A glutamate on one helix, flanked by lysines and leucines, marks the site we are studying on an HTH AraC/XylS-type domain-containing protein from Paenibacillus. Our binder is a nanobody of 117 residues, numbered sequentially rather than by an antibody scheme. Every structure and outcome here is computed, and nothing has been measured.

The target: MSVQALFYTIFAHFKIEKNYALLNPMNIKQKKYCELFLLFVHNNYSRLDLSIQEIAESLNLAPAYLSQVIKKEIGVPPVQYLKDHRLQQARIVLKTSEKTVYEVAEEVGYSNVDSFSRAFKNKFGVSPTIFRSERKI

The starting binder: QVQLAESGGGLVQPGGSLRLSCSASGGTEGIYIVGWYRQAPGKQRELVASIGLFVTGLTNYADSVKGRFTISRDNVEKRVYLEMNNLKPEDTAVYYCNAVGARDNYWGQGTQVTVSS

The predicted pose of the binder on its target:
Amino acid sequence: MSVQALFYTIFAHFKIEKNYALLNPMNIKQKKYCELFLLFVHNNYSRLDLSIQEIAESLNLAPAYLSQVIKKEIGVPPVQYLKDHRLQQARIVLKTSEKTVYEVAEEVGYSNVDSFSRAFKNKFGVSPTIFRSERKI
Amino acid sequence: QVQLAESGGGLVQPGGSLRLSCSASGGTEGIYIVGWYRQAPGKQRELVASIGLFVTGLTNYADSVKGRFTISRDNVEKRVYLEMNNLKPEDTAVYYCNAVGARDNYWGQGTQVTVSS
Repeated sequence: MSVQALFYTIFAHFKIEKNYALLNPMNIKQKKYCELFLLFVHNNYSRLDLSIQEIAESLNLAPAYLSQVIKKEIGVPPVQYLKDHRLQQARIVLKTSEKTVYEVAEEVGYSNVDSFSRAFKNKFGVSPTIFRSERKI
Repeated sequence: QVQLAESGGGLVQPGGSLRLSCSASGGTEGIYIVGWYRQAPGKQRELVASIGLFVTGLTNYADSVKGRFTISRDNVEKRVYLEMNNLKPEDTAVYYCNAVGARDNYWGQGTQVTVSS
């Protein structure tokens, strides 16, 4: 689709608020940033040194603006998304390997196993050790 | 709320072709990335290909399938396809559709692909 055709489509629907929001170029741009953020986290969550500042810089965004976009699109701040993703990946590693809790914590980007175990229990209601003992094959 | 369904798997001879389809139902507005994963017996599930729904041309392929497989999407039918050409015995696996949403990842039930003479 040419740039002119897209431009015409946007102007033709300016009076329909619901369709206007779907045709708004800024709304699409924010979804693109969110998509790139999700890809970055999913590919890099295991890095101990990963920061939201690094992600924002790779997208040429101010960290505060990235946080606004992610909170709007996902419903949580980007730091919280990263934490949640790491813990979900830890569940997978616990179910599919014989790695120690220390090894699982490091693999998902935690430098301190006690911090990992507390965060895991806070999110899932059981410790990593108990979670593993209750896994189904 | 998203439900994924795969189709198009089957038995094919080496050098043959298959087209996998992934359809989504439910609230798909929060989906950002769709991908195909595969899992051979005794192996870990691995990414085969992925496509972004918002960034034009955002596709990714495993090195083992580059040049043979193509991921594409149909926004009207809300389907994602994996065209698999020049199939090899090592492509034998269960293929899973995956959708990355805002808070959740969704998985299909899988479709078997078997490449054997």

That glutamate is the target's E35, and it hydrogen-bonds to the binder's CDR2 backbone at L53, F54 and V55. In CDR1, Y32 lies against the target's K31, C34, E35 and L38 and hydrogen-bonds to E73. CDR3 meets the target's H42 and I74. All edits are to the binder, and each candidate is compared with the parent sequence, the best design so far.

Do E29→W and A102→K reduce the binder's hold on the target? Yes, the predicted hold is greatly reduced. E29 in CDR1 has no lasting contact, while A102 in CDR3 rests against the target's I74. A long, charged lysine may suit that hydrophobic neighbour poorly, but the candidate finds no reliable placement, so we cannot tell which edit is responsible.

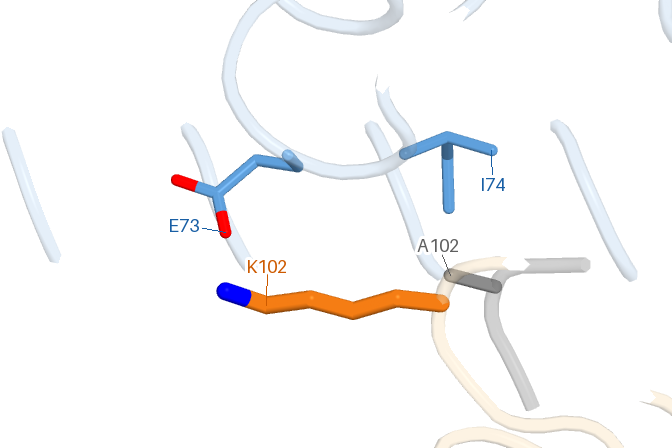
A102→K beside the target's E73 and I74, with the old side chain gray, the new one orange and target residues blue. Only one of the repeated predictions is pictured each time, with dashes for its possible hydrogen bonds; the discussion ignores those that don't recur across predictions.

With Y32→H and F54→G, does the binder become less sticky? Yes, it is predicted to be less sticky. Histidine lies against the target's L38 and I74 but lacks tyrosine's hydrogen bond to E73. Glycine keeps the backbone bond to E35 while giving up phenylalanine's packing against K31, K32 and E35. The binder shifts and picks up the target's H42, N43 and I92, apparently too little compensation.

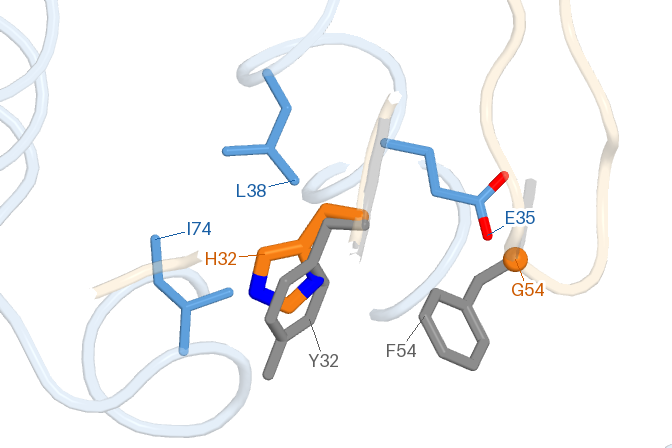
Y32→H and F54→G near the target's E35, L38 and I74, with the old binder laid onto the new pose.

Are F54→L and A102→G harmful or helpful to the complex? Helpful, by prediction, and this candidate becomes the parent sequence. Leucine retains the target's K31 and the backbone bond to E35, while glycine only grazes L38, I74 and Y81. The binder shifts, and its L53 loses a backbone bond to E35, but I33 now reaches the target's H42, and both L47 and S50 reach N43, the serine by a hydrogen bond. Smaller side chains may let it settle this way, though neither edit can be credited alone.

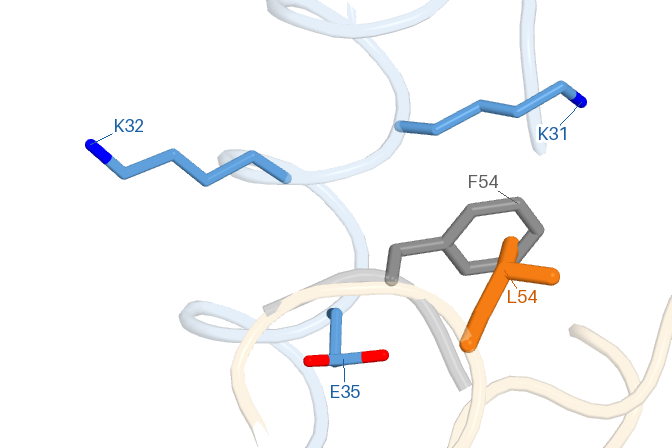
F54→L beside the target's K31, K32 and E35.

What do Y32→R and L53→F do to the strength of the complex? Nothing notable in the prediction, so the parent sequence stays. Arginine still lies along the target's C34 and L38, and replaces tyrosine's hydrogen bond to E73 with a salt bridge and a bond to its backbone. However, it brings positive charge near the target's K31, which the binder's L54 no longer contacts. These effects may cancel. Position 53 only brushes E35 with either side chain.

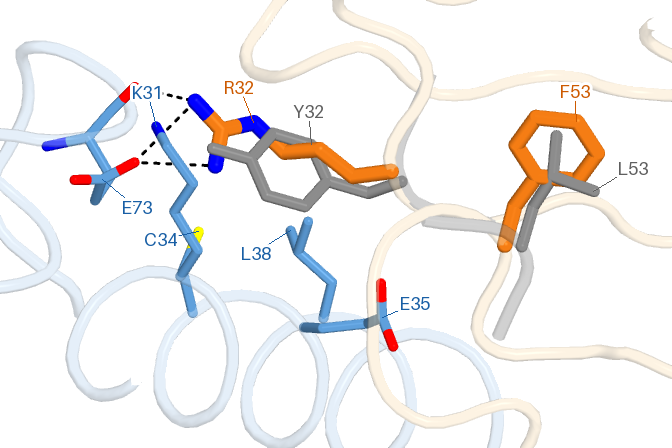
Y32→R and L53→F with the target's K31, C34, E35, L38 and E73.

Does the binder bind better with G52→E and L58→W? No, predicted binding is far worse, and no dependable pose emerges. In CDR2, G52 sits lightly against the target's E35 and L39, and L58 skims L36 and L39. A glutamate at 52 could crowd the helix and repel E35, while tryptophan may also need more room than it has.

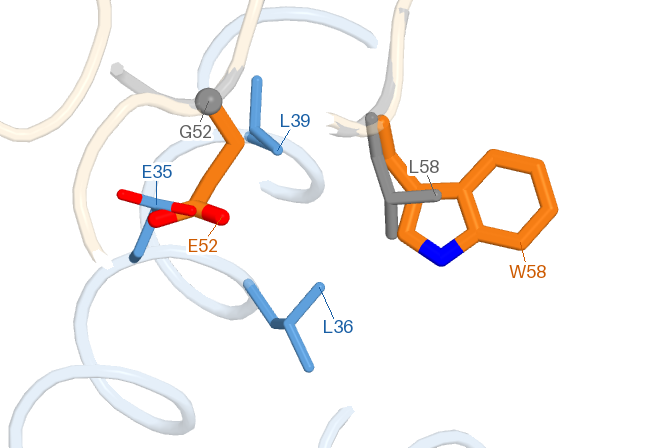
G52→E and L58→W laid onto the parent's pose, near the target's E35, L36 and L39.

Say we put L54→N and V100→S into the binder: gain, loss, or no real change? A large predicted loss. Asparagine adds a hydrogen bond to the target's E35 but gives up leucine's contact with K31. Serine hardly reaches L38 and H42, which valine covers, and the binder's R103 leaves I74. An extra hydrogen bond seems a poor trade for nonpolar packing, perhaps because water already satisfies such polar groups.

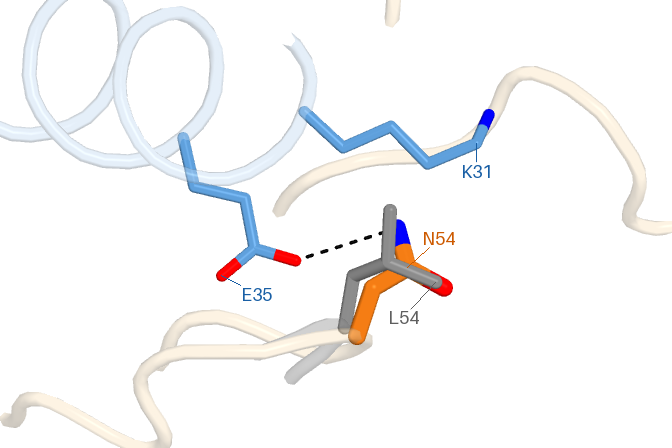
L54→N beside the target's K31 and E35.

Is the hold reduced by Y32→W and G57→A? Yes, the computed hold drops sharply. Tryptophan still covers the target's K31, C34 and L38, but loses tyrosine's packing against E35 and its hydrogen bond to E73. Alanine, like glycine, only brushes E35. The binder shifts and its L54 leaves K31. An aromatic ring alone may not suffice at 32, although the alanine could also strain CDR2.

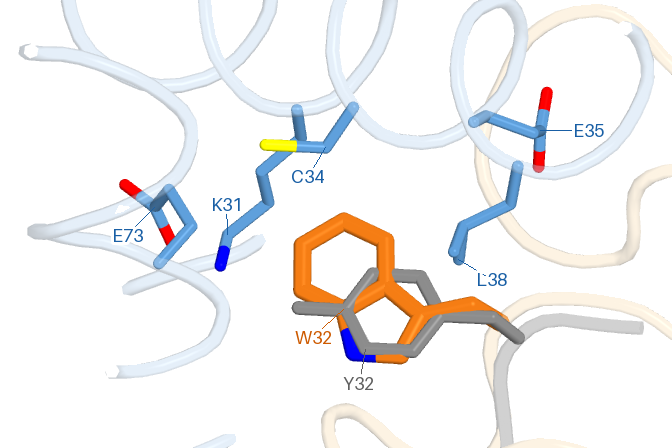
Y32→W among the target's K31, C34, E35, L38 and E73.

Do G52→I and G102→M make the binder less sticky? Yes, far less in the prediction, which cannot place it with any certainty. Both glycines lie just at the target's surface, G52 by E35 and L39, and G102 by L38, I74 and Y81. Hydrophobic side chains might seem suited to such neighbours, but either position may lack the space or need glycine's backbone freedom.

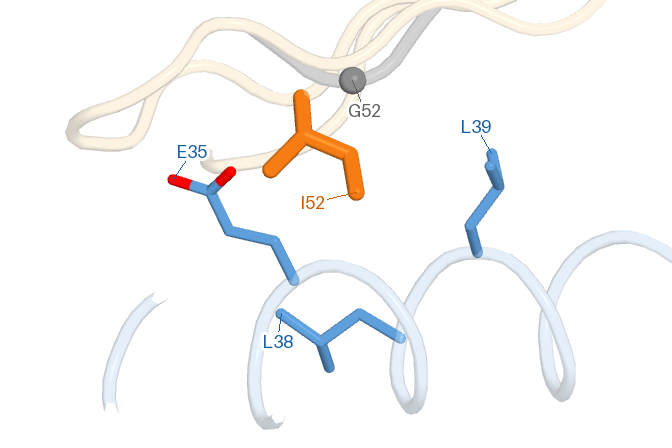
G52→I near the target's E35, L38 and L39.

Do T56→I and R103→L harm or help the complex? They are predicted to harm it greatly, leaving no trustworthy pose. T56 hydrogen-bonds to the target's E35 through both backbone and side chain, and also lies against L36. Isoleucine is similarly branched but has no hydroxyl to offer the carboxylate. Leucine meanwhile replaces the long arginine that rests on the target's I74 and V76, so either edit could matter.

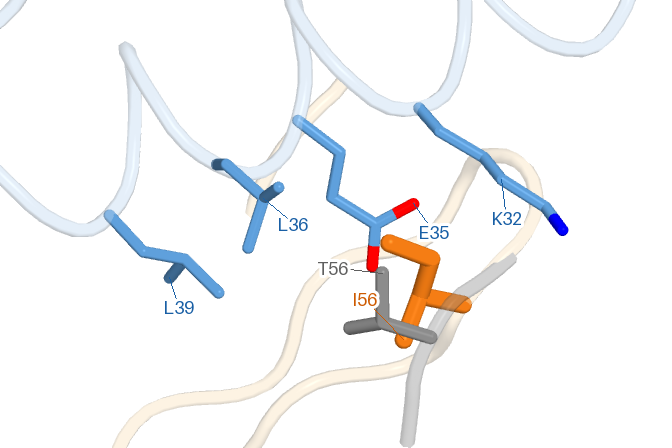
T56→I near the target's K32, E35, L36 and L39.

What happens to the strength of the complex with G57→D and N105→D? It is predicted to weaken severely. Position 57 loses its slight touch on the target's E35, which an aspartate might repel. In CDR3, D105 only skims H42, H85 and Q88, little different from asparagine. The damage appears elsewhere, as the binder's Y32, I33 and L47 let go of the target's K31, H42 and N43, respectively.

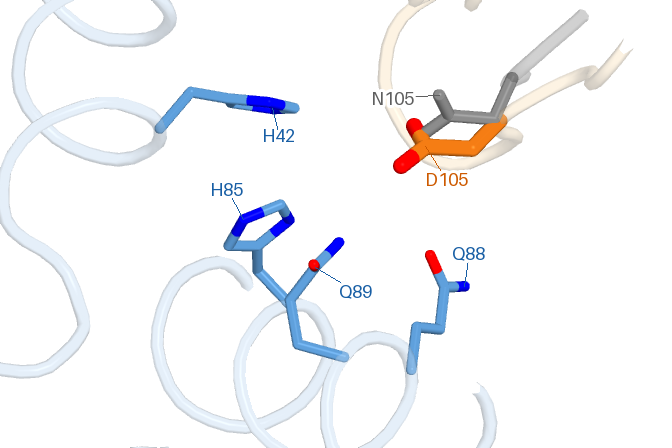
N105→D near the target's H42, H85, Q88 and Q89.

Is binding better with Y32→V and L54→M? No, it is computed to be much worse, with no settled arrangement on the target. Valine is too short to span the target's K31, C34, E35 and L38 as tyrosine does, and cannot hydrogen-bond to E73. That seems the likelier cause, although methionine also replaces the leucine lying against K31.

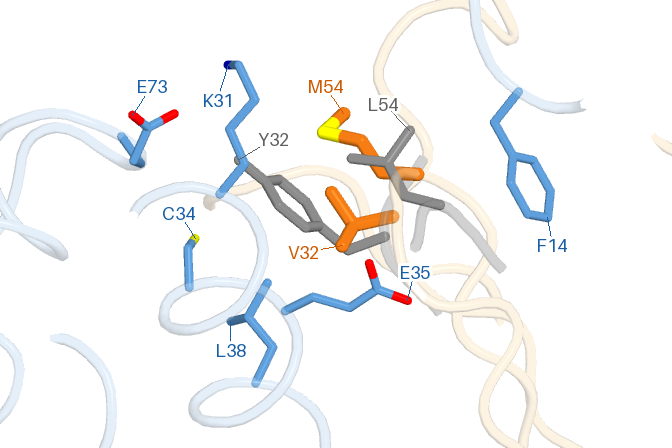
Y32→V and L54→M with the target's K31, C34, E35, L38 and E73.

Suppose we introduce L53→K and T56→Y: do we gain, lose, or see no real change? We lose heavily, by prediction. Position 53 goes from brushing the target's E35 to bonding with it through the backbone, but the lysine makes no salt bridge. Tyrosine abandons threonine's bonds to E35 and merely grazes H13, perhaps being too large for the spot. The binder shifts, and its I33, L47 and S50 lose the target's H42 and N43.

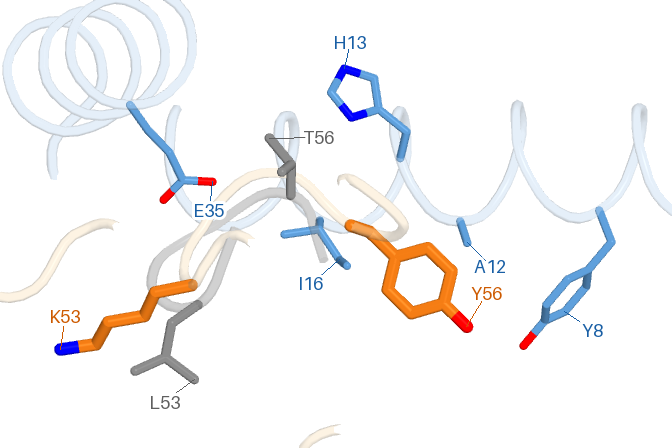
L53→K and T56→Y near the target's Y8, A12, H13, I16 and E35, with the old binder laid onto the new pose.

Do L54→F and T56→S loosen the hold? Yes, the modelled hold is reduced. The restored phenylalanine again covers the target's K31, K32 and E35, but serine keeps none of threonine's contacts, despite its hydroxyl. The binder moves back toward its starting contacts, and I33, L47 and S50 release the target's H42 and N43. Threonine's methyl group may help seat the loop, or the larger ring may favor the earlier pose.

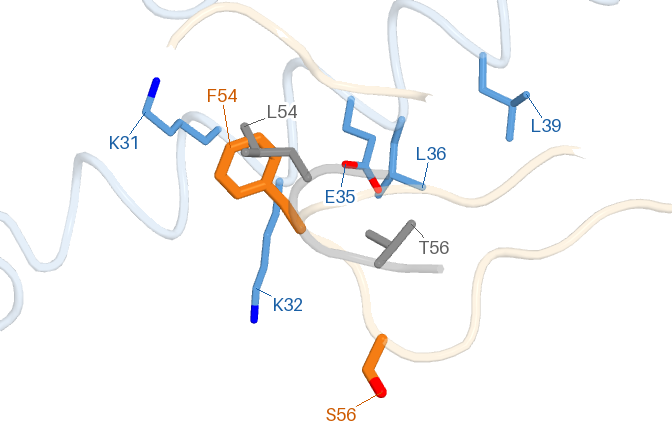
L54→F and T56→S beside the target's K31, K32, E35, L36 and L39.

With G57→Y and L58→F, is the binder less sticky? Yes, it is expected to be far less sticky. Phenylalanine sits more firmly on the target's L39 than leucine does, but tyrosine finds no lasting partner where glycine brushes E35, and the binder's S50 loses its hydrogen bond to N43. These contacts hardly explain so large a drop, and the loop may simply need its glycine.

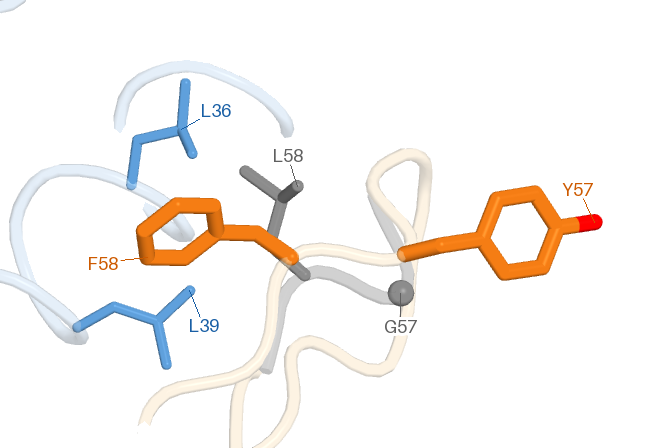
G57→Y and L58→F near the target's L36 and L39.

Are G101→I and N105→Q harmful or helpful? Helpful in the prediction, and this candidate becomes the parent sequence. Glutamine, one carbon longer than asparagine, turns a glancing approach into packing against the target's H42 and hydrogen bonds to H85 and Q88. In exchange, the binder's V100 leaves H42 and its R103 leaves I74. Glutamine's reach is the visible explanation, but isoleucine may help shape CDR3, even though position 101 has no lasting contact before or after.

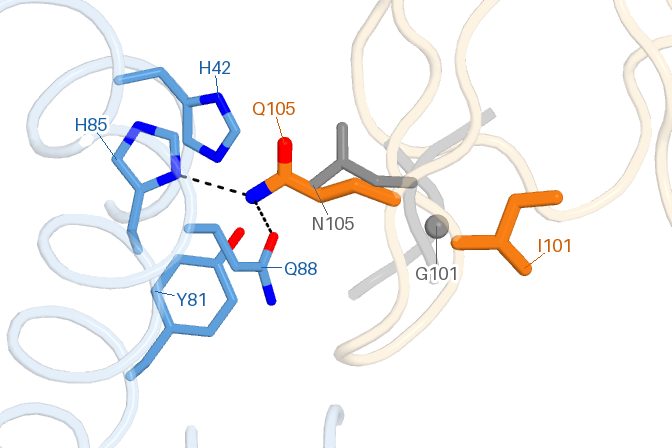
G101→I and N105→Q near the target's H42, Y81, H85 and Q88.

Does the binder bind better with G52→F and L54→F? No, predicted binding is far worse, and no credible pose is found. Phenylalanine at 54, replacing the leucine against the target's K31, has allowed a pose in earlier designs. Suspicion therefore falls on the ring at 52, where glycine sits close to E35 and L39.

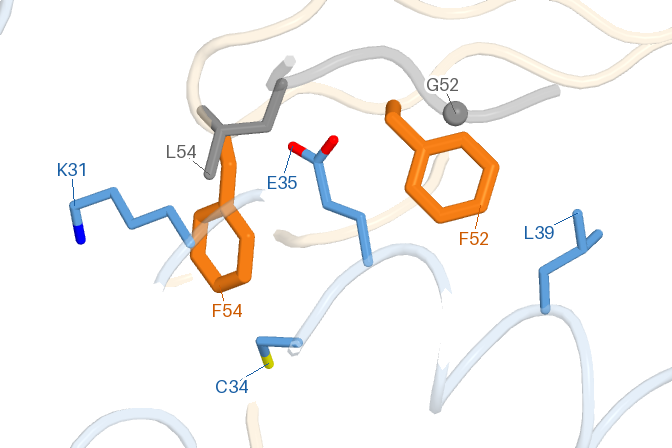
G52→F and L54→F near the target's K31, C34, E35 and L39.

The best design overall carries F54→L, G101→I, A102→G and N105→Q. Its predicted binding is far better than that of the start, and its interface is modelled with confidence.

Its sequence: QVQLAESGGGLVQPGGSLRLSCSASGGTEGIYIVGWYRQAPGKQRELVASIGLLVTGLTNYADSVKGRFTISRDNVEKRVYLEMNNLKPEDTAVYYCNAVIGRDQYWGQGTQVTVSS

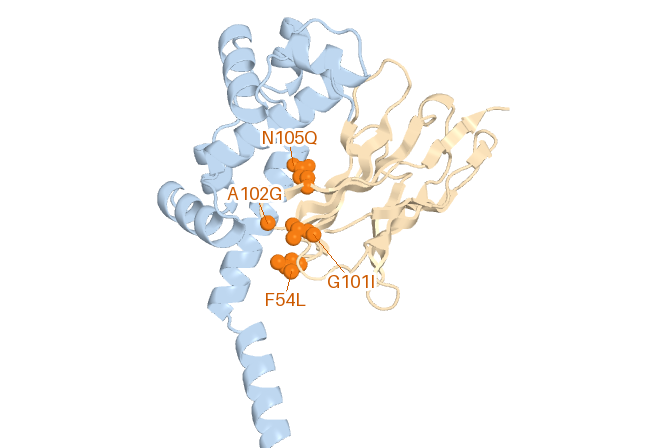
The whole final complex, with the target pale blue, the binder pale orange and side chains that differ from the start as orange spheres.

So what does this target want? The predictions favor a CDR2 that surrounds the target's E35 with backbone hydrogen bonds from positions 54 to 56, with a medium-sized nonpolar leucine at 54 and threonine at 56. At 32 they favor a side chain that both covers the target's C34 and L38 and bonds to E73, as tyrosine does and arginine apparently can.

Further along, they favor nonpolar I33 and V100 against the target's L38, a small residue at 102, and a long neutral amide at 105 to reach H85 and Q88. In the final model, the binder's R103 forms a salt bridge with the target's D84, S50 bonds to N43, and framework residues extend the interface, including L47 against H42 and N43, and R45 and W107 against I92.

The predictions disfavor replacing the glycines at 52 and 57, giving up T56, and trading nonpolar packing for small polar groups. Since every candidate carries paired edits, these preferences for single positions remain inferences.